The surface of the toxin CcdB from Nevskiales covered here is rich in charge, with arginines and glutamates spread over helices, strands and loops. The binder is an antibody Fv, made of the variable domains of a heavy chain (HC) and a light chain (LC). All structures and effects on binding described here come from computer prediction, not from experiment.

Target sequence: MARFQAYRNTRPSRAEVPFLLDVQSDLVQTGSRLVVPLVRKERYGRLYTRLNLEFTVEGLAVVAAVSDLAAVDARELREAVADLAAQHAEILSAIDFLISGY

Starting Fv: VH: EVQLVESGGGLVQPGGSLRLSCAASGFTFSDTLIHWVRQSPGKGLEWVARILLQNGRTRYADSVKGRFTISADTSKNTAYLQMNSLRAEDTAIYYCSRLEIGSDGYLDYWGQGTLVTVSS VL: DIQMTQSPILLSASVGDRVTITCRASQDIADILAWYQQRTNGSPRLLIYSASKLQSGVPSRFSGSRSGTDFTLTISSLQPEDIADYYCQQSVDLPFTFGAGTKVEIK

This is the structural model for those sequences.
């Protein structure tokens, strides 16, 4: 699937993390995908504005927990539920800040 | 002040069709999801369908997928449930309920319900 | 689908009694659970959301709690107007699923 799609989380963690945002380049094929958890906003603590972006996915308010960036098996990303590619600049900026401090 | 009013229920033969309406007032309709939930003696409360009014995206229970279509007319603040190929097990009171976008995700207001009877 | 198992089916109590209704989820749903009241010939009314938060306009004698996948609705002092059916509902996954209900009556 295309980068910047939000996928439904099928793991038991989905009660608090309903979606996973794919942020890995499609040019890099490793059998895994680098994802940002999309956490229910009411369950997420204080927002750090440079790191934490807010989205509405499937009507649910979620926060992109960029500091919790993780790899998942690509086979776990089955159901795309939203396309967040329009916000790619903000997503990549948050990731760059986490990694580089800029 | 928030109000949801269902209409369009009635008696129909198996295989028939009905269109339910859910007229909304007292809130910003386009900032919500509208859900249909039905209640029957055999199955209790059962979720049926929902529409996200922001972008028109829909979801359906497996038991109604392919037979029911949820829609909305935002200029009339009204949601609809088109029910085709009706079966005896579709007999229920049908409620519409709202869920605010970006909220905690709970059905906070319900209409009075409209009865659908499918006589076999 | 997430199954919600509610008990008891029928509860008879006296005015002033403490009443407890339980609901068990078939998997972890965190605290993403609601309780509804439905009076005879009425529509469901939201009482408790997020397992323990009281909806505006609901009397403080109603409370909710969670222990793992077990959820409890408590009426601290039953009143005659509390005669109704009560339902739990999970909001984690579609389809939303409901408990089978508990009928509360005054003996």
């Amino acid at each position: 699937m295309a980068r910047f799609q939000a996928y439904r989380n099928t793991r038991p963690s989905r009660a608090e993390v309903p979606f996973l945002l794919d942020v890995q380049s499609d040019l890099v094929q490793t059998g895994s995908r680098l994802v940002v958890p999309l956490v229910r906003k009411e369950r997420y603590g204080r927002l750090y504005t440079r790191l934490n972006l807010e989205f509405t996915v499937e009507g649910l308010a979620v926060v992109a927990a960029v500091s919790d960036l993780a790899a998942v098996d690509a086979r776990e990303l089955r159901e795309a539920v939203a396309d967040l590619a329009a916000q790619h600049a903000e997503i990549l900026s948050a990731i760059d800040f986490l990694i580089s401090g800029y | 002040e928030v109000q949801l009013v269902e209409s369009g229920g009635g008696l129909v033969q198996p295989g028939g069709s009905l269109r339910l309406s859910c007229a909304a007032s007292g809130f910003t309709f386009s900032d919500t999801l509208i859900h249909w939930v039905r209640q029957s003696p055999g199955k209790g409360l059962e979720w049926v369908a929902r529409i996200l009014l922001q972008n028109g995206r829909t979801r359906y229970a497996d038991s109604v997928k392919g037979r029911f279509t949820i829609s909305a007319d935002t200029s009339k603040n009204t949601a609809y449930l088109q029910m085709n190929s009706l079966r005896a097990e579709d007999t229920a009171i049908y409620y519409c309920s709202r869920l605010e976008i970006g909220s905690d995700g709970y059905l906070d207001y319900w209409g009075q319900g409209t009865l659908v009877t499918v006589s076999s | 689908d997430i199954q919600m198992t509610q008990s008891p089916i029928l509860l008879s109590a006296s005015v002033g009694d403490r009443v407890t209704i339980t609901c068990r989820a078939s998997q972890d749903i965190a605290d993403i659970l609601a309780w509804y009241q439905q009076r005879t010939n009425g529509s469901p009314r939201l009482l408790i959301y997020s397992a323990s938060k009281l909806q505006s306009g609901v009397p403080s004698r109603f409370s909710g709690s969670r222990s793992g996948t077990d959820f409890t609705l408590t009426i601290s002092s039953l009143q005659p107007e509390d005669i109704a059916d009560y339902y739990c509902q999970q909001s984690v996954d579609l389809p939303f699923t409901f408990g089978a209900g508990t009928k509360v009556e005054i003996k």

Residues are numbered sequentially along each chain, and those without an HC or LC label belong to the target. At the outset, HC faces the loop bearing E58 and G59, while LC meets R14, A15, R40 and R43. Each step edits the parent, meaning the best design so far, and is compared with it.

## Step 1: HC L52M and LC I32G

HC L52, in CDR-H2, packs against target E58, and LC I32, in CDR-L1, rests on A15 and R40. With methionine and glycine in their places, the design ranks far lower and has no reliable docking arrangement. Glycine removes a nonpolar side chain and loosens the backbone, while methionine is more flexible than leucine. Either could cost packing, and both are discarded.

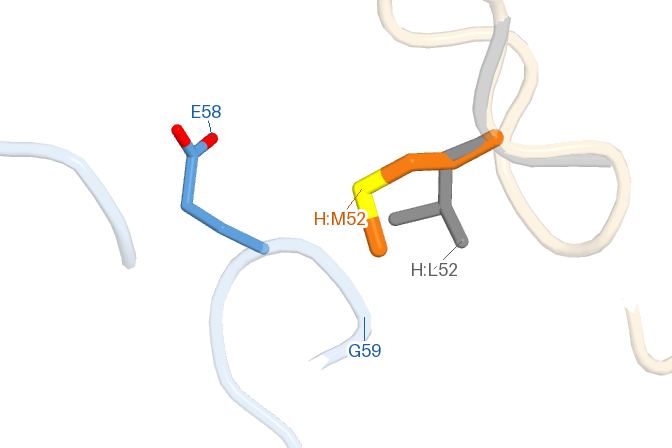
HC L52M overlaid on the parent's pose near target E58 and G59, with the old side chain gray, the new one orange and target residues blue. Only one of the repeated predictions is pictured each time, with dashes for its possible hydrogen bonds; only those that persist from model to model count as bonds in the text.

## Step 2: HC R57V and HC D104K

HC R57 forms a salt bridge with target E58, while HC D104, in CDR-H3, lies against the similarly charged E42. The edits are predicted to destabilize the complex severely, leaving its geometry uncertain. Lysine looks like a better partner for E42, but valine cannot keep the bridge to E58. That loss may dominate, although the lysine could also be at fault.

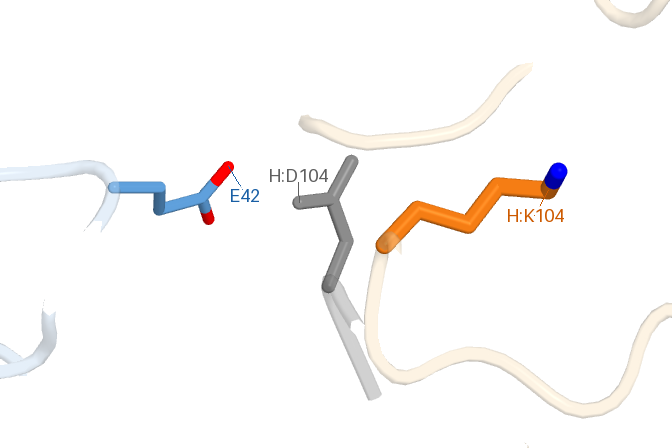
HC D104K overlaid on the parent's pose beside target E42.

## Step 3: LC S50A

LC S50, in CDR-L2, has no consistent contact with the target. Replacing it with alanine leaves the ranking essentially unchanged. Alanine makes no lasting contact either, so the hydroxyl appears dispensable in this parent. The parent keeps its serine.

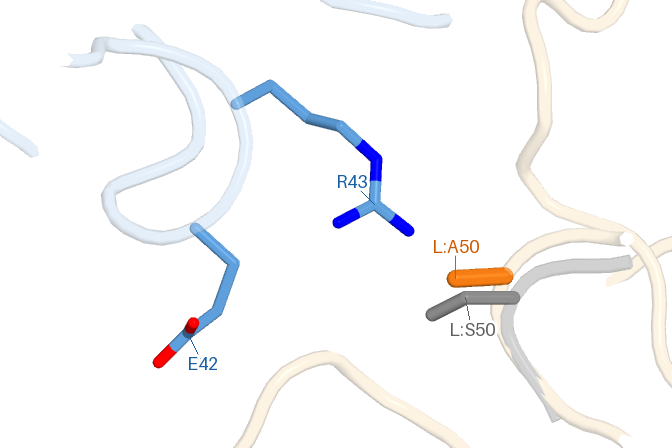
LC S50A near target E42 and R43.

## Step 4: LC A30K and LC S50T

LC A30 grazes target A15, E16 and R43, and LC S50 has no regular partner. This variant ranks far below the parent and cannot be placed with confidence. A long, positive lysine might crowd the edge of the site or repel R43. Threonine adds a branch that the alanine of step 3 lacks, so it remains a suspect too.

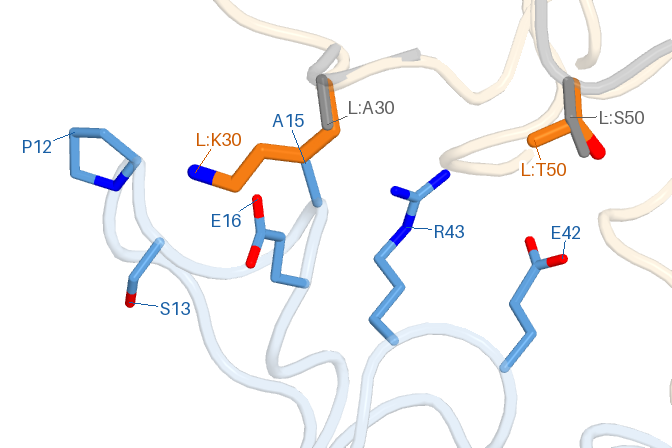
LC A30K and LC S50T overlaid on the parent's pose near target A15, E16, E42 and R43.

## Step 5: HC L33M and HC D104G

HC L33, in CDR-H1, brushes target E58 and G59, and HC D104 sits against E42. The result is a large predicted destabilization, with no dependable pose. Glycine removes an apparent repulsion, but it also removes packing and may make CDR-H3 too mobile. The methionine's share cannot be separated out.

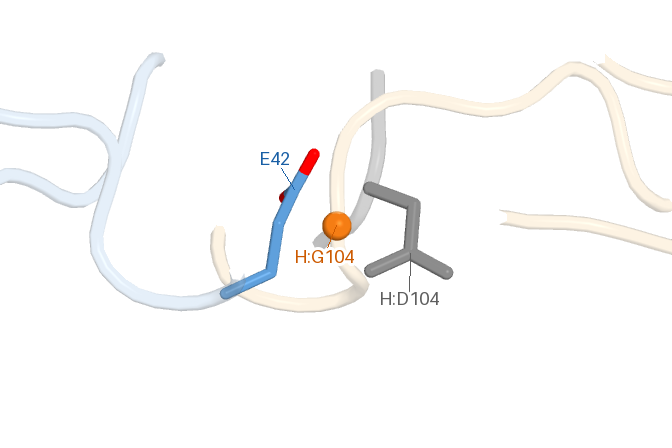
HC D104G beside target E42.

## Step 6: HC R50Y and HC R59D

HC R50 makes a salt bridge to target E58, whereas HC R59 lies near another positive residue, R8. Together the edits rank much lower, and the docking becomes unclear. Aspartate could in principle complement R8, but tyrosine offers E58 no countercharge. The lost bridge is a plausible cause.

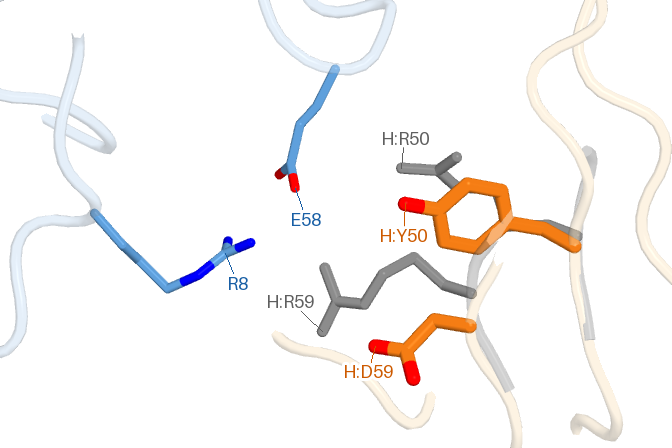
HC R50Y and HC R59D with target R8 and E58.

## Step 7: LC S91M

LC S91, in CDR-L3, hydrogen-bonds to target R40 through its backbone. Methionine here is predicted to destabilize the complex greatly, and no credible pose emerges. Since methionine has the same backbone groups, the effect is probably indirect: its bulk may displace the loop that presents them.

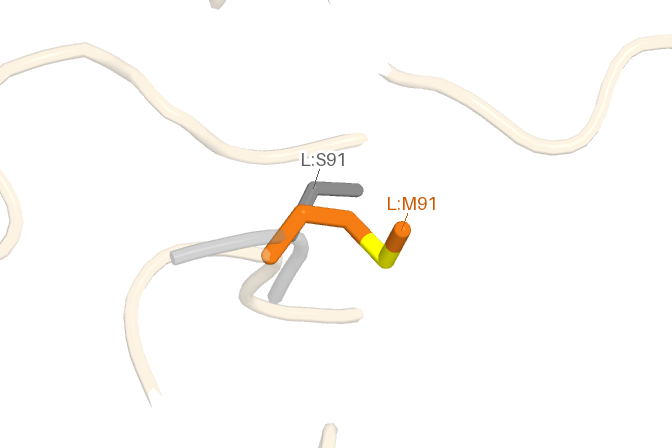
LC S91M, with no target residue close enough to be drawn.

## Step 8: HC L52I and HC E100K

HC L52 leans on target E58, while HC E100, in CDR-H3, has no persistent target contact. The edited design ranks higher and becomes the parent.

HC I52 preserves the packing on E58, HC K100 lightly touches G59, and LC I32 loses its packing against A15. Trading a negative charge for a positive one may suit the acidic E58 region, though no new salt bridge appears. Isoleucine may also fit more snugly, and neither edit can claim the gain alone.

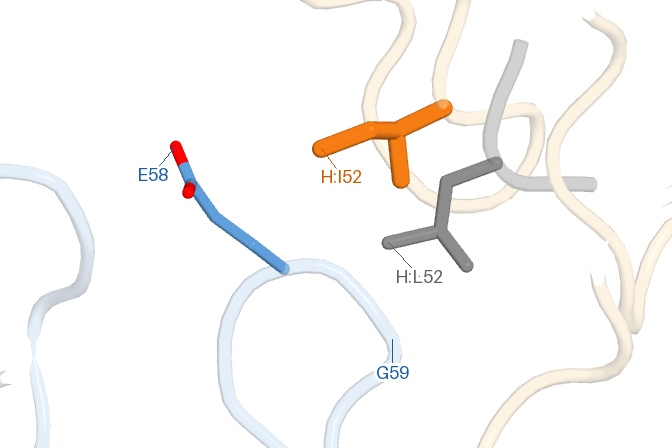
HC L52I near target E58 and G59.

## Step 9: LC V92N

LC V92 nestles against target R14 and A15. With asparagine there, the rank falls sharply and the binding mode is unresolved. The two side chains are similar in size, which points to polarity or shape. A branched hydrocarbon probably suits the methyl of A15 and the aliphatic stem of R14 better than an amide does.

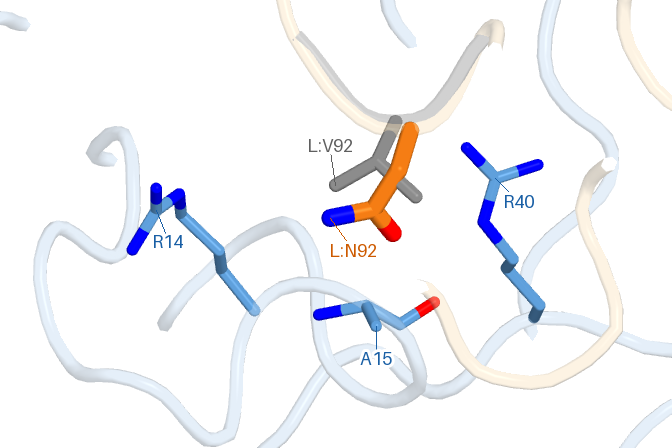
LC V92N overlaid on the parent's pose near target R14, A15 and R40.

## Step 10: HC G105Y and LC D93Q

HC G105 just reaches target L60, and LC D93 both packs against R14 and forms a salt bridge with it. The pair is predicted to be strongly destabilizing and yields no trustworthy arrangement. Glutamine gives up the charge that complements R14, while tyrosine puts a large ring where there was no side chain. Either might be enough.

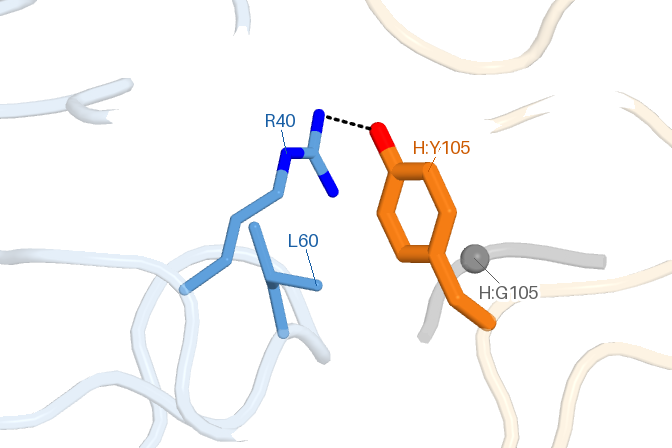
HC G105Y near target R40 and L60.

## Step 11: HC R50H and LC I29L

HC R50 pairs with target E58, and LC I29 makes glancing contact with A15. The variant ranks well below its parent, without a settled pose. Histidine is shorter than arginine and mostly neutral, so it is unlikely to sustain the salt bridge. This echoes step 6, although both times a second edit clouds the interpretation.

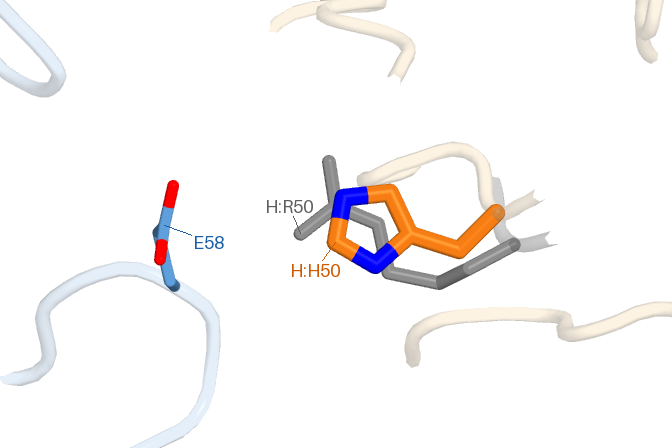
HC R50H beside target E58.

## Step 12: HC L99V

HC L99, near the base of CDR-H3, only skims target G59. Shortening it to valine is predicted to stabilize the complex, and the edit is carried into the new parent.

HC V99 has no regular target contact. Elsewhere, the previous parent's salt bridge from HC R59 to E79 disappears, as does its backbone hydrogen bond from HC D104 to R40. These changes do not explain the gain; the smaller residue may help the loop settle.

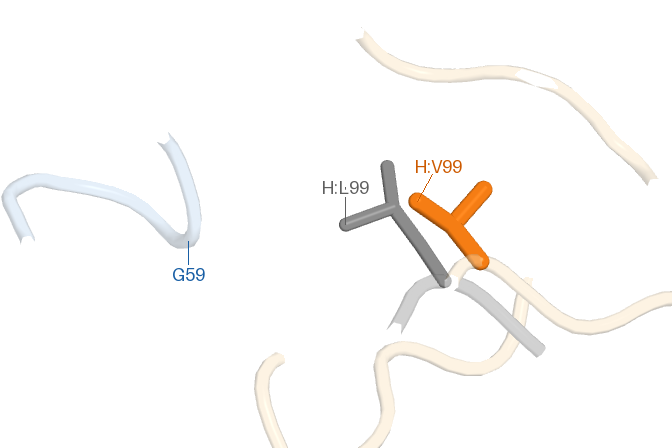
HC L99V near target G59.

## Step 13: LC S50R and LC V92E

In this parent, LC S50 hydrogen-bonds to target E42. LC V92 lies against R14 and A15, and its backbone bonds to R40. Adding the two charges ranks far lower and leaves the Fv without a well-defined placement. Each has an opposite charge nearby, but proximity does not ensure a fit. As in step 9, losing valine's nonpolar surface is a likely cost, and the arginine may be too large.

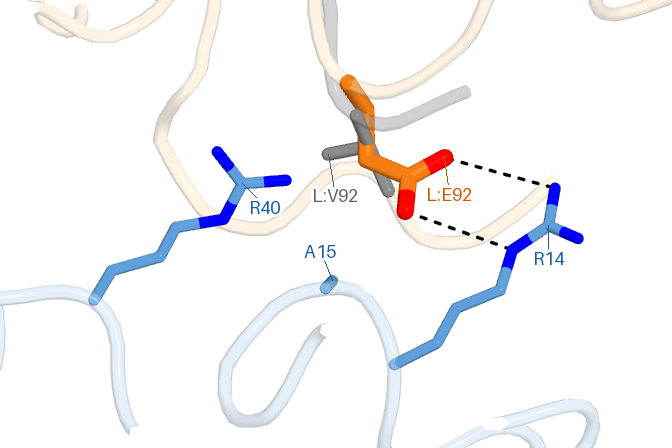
LC V92E with target R14, A15 and R40.

## Step 14: HC R59E

HC R59 sits close to the positive target R8. Reversing its charge makes no appreciable difference to the rank, and the parent stays. HC E59 now lies near the negative E58 and E79, apparently exchanging one repulsion for another. That an acid is tolerated here also shifts suspicion in step 6 toward HC R50Y.

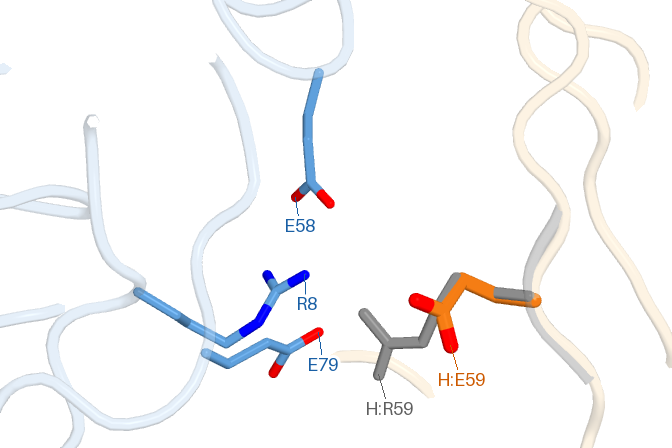
HC R59E among target R8, E58 and E79.

## Step 15: LC I29E and LC A30Y

LC I29 and LC A30 both lightly touch target A15, and the alanine also approaches E16 and R43. A steep loss of stability is predicted for the complex, whose structure is left in doubt. LC position 29 usually points inward to anchor CDR-L1, where a charge would be costly. Tyrosine may also crowd the target.

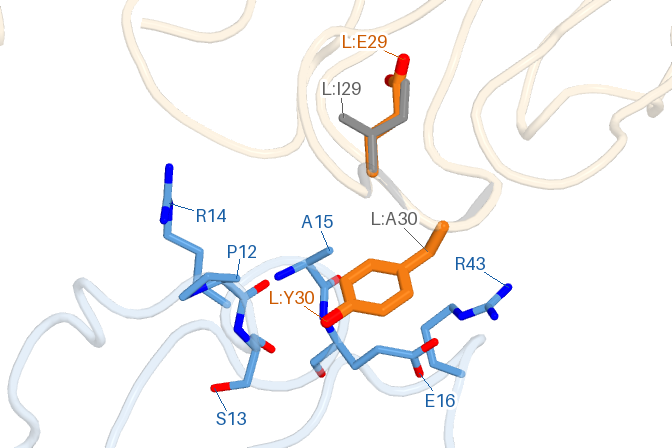
LC I29E and LC A30Y overlaid on the parent's pose near target R14, A15, E16 and R43.

## Step 16: HC I52L and LC D31K

HC I52 rests on target E58, and LC D31 forms a salt bridge with R43. Restoring leucine while reversing that charge ranks lower, so neither edit is kept.

HC L52 still packs on E58, and LC A30 gains packing against A15 and E16, but LC K31 now faces R43 with a like charge. Turning attraction into repulsion is the likeliest explanation, though undoing part of step 8 may contribute.

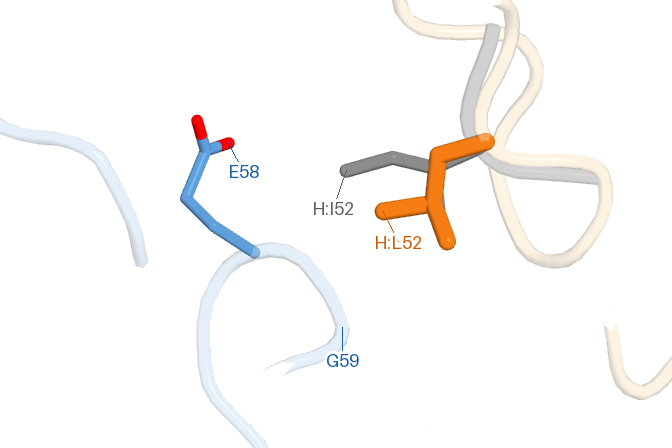
HC I52L near target E58 and G59.

## Step 17: HC I52H and HC G102Y

HC I52 contacts target E58, while HC G102 makes a backbone-to-backbone hydrogen bond with G59. These edits are predicted to destabilize the complex markedly, and no convincing pose remains. Glycine may permit a close approach that tyrosine blocks, and histidine may not reproduce isoleucine's packing.

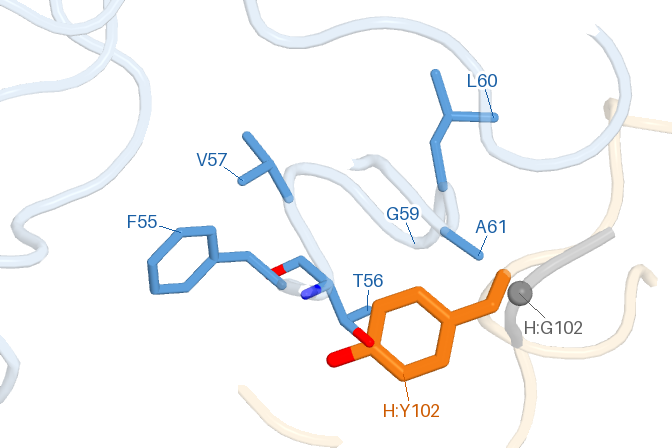
HC G102Y overlaid on the parent's pose near target T56, V57, G59 and L60.

## The resulting design

The best design is that of step 12, carrying HC L52I, HC L99V and HC E100K. It ranks far higher than the starting Fv, and its predicted interface is moderately confident.

Final Fv: VH: EVQLVESGGGLVQPGGSLRLSCAASGFTFSDTLIHWVRQSPGKGLEWVARIILQNGRTRYADSVKGRFTISADTSKNTAYLQMNSLRAEDTAIYYCSRVKIGSDGYLDYWGQGTLVTVSS VL: DIQMTQSPILLSASVGDRVTITCRASQDIADILAWYQQRTNGSPRLLIYSASKLQSGVPSRFSGSRSGTDFTLTISSLQPEDIADYYCQQSVDLPFTFGAGTKVEIK

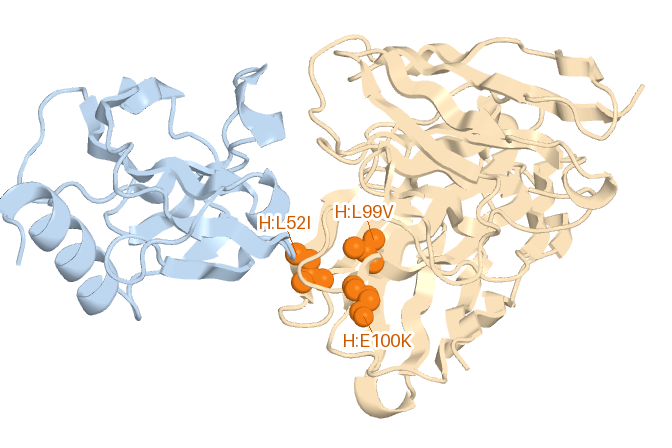
The final complex, with the target pale blue, the binder pale orange and side chains that differ from the start as orange spheres.

## What this target asks of a binder

On the HC side, the predictions favor arginines at HC 50 and 57 around target E58, a branched aliphatic residue at HC 52, and glycine at HC 102 against the G59 backbone. Behind these contacts they favor valine at HC 99 and, as a pair with HC I52, lysine at HC 100. HC D104 is worth retaining despite nearby E42, since it forms a salt bridge with R40 in the final model.

On the LC side, they favor aspartates at LC 31 and 93 opposite R43 and R14, isoleucine at LC 32 against R40, a small residue at LC 91 and nonpolar valine at LC 92. In the final model, LC S50 and LC K53 supply a hydrogen bond and a salt bridge to E42.

The predictions argue against breaking the salt bridges to E58, R14 and R43, making LC 92 polar, or adding bulk at LC 30, LC 91, HC 102 and HC 105. Of these, only the lessons at LC 91 and 92 rest on single edits. Charge matching alone is an unreliable guide on this surface, where relieving one repulsion can create another.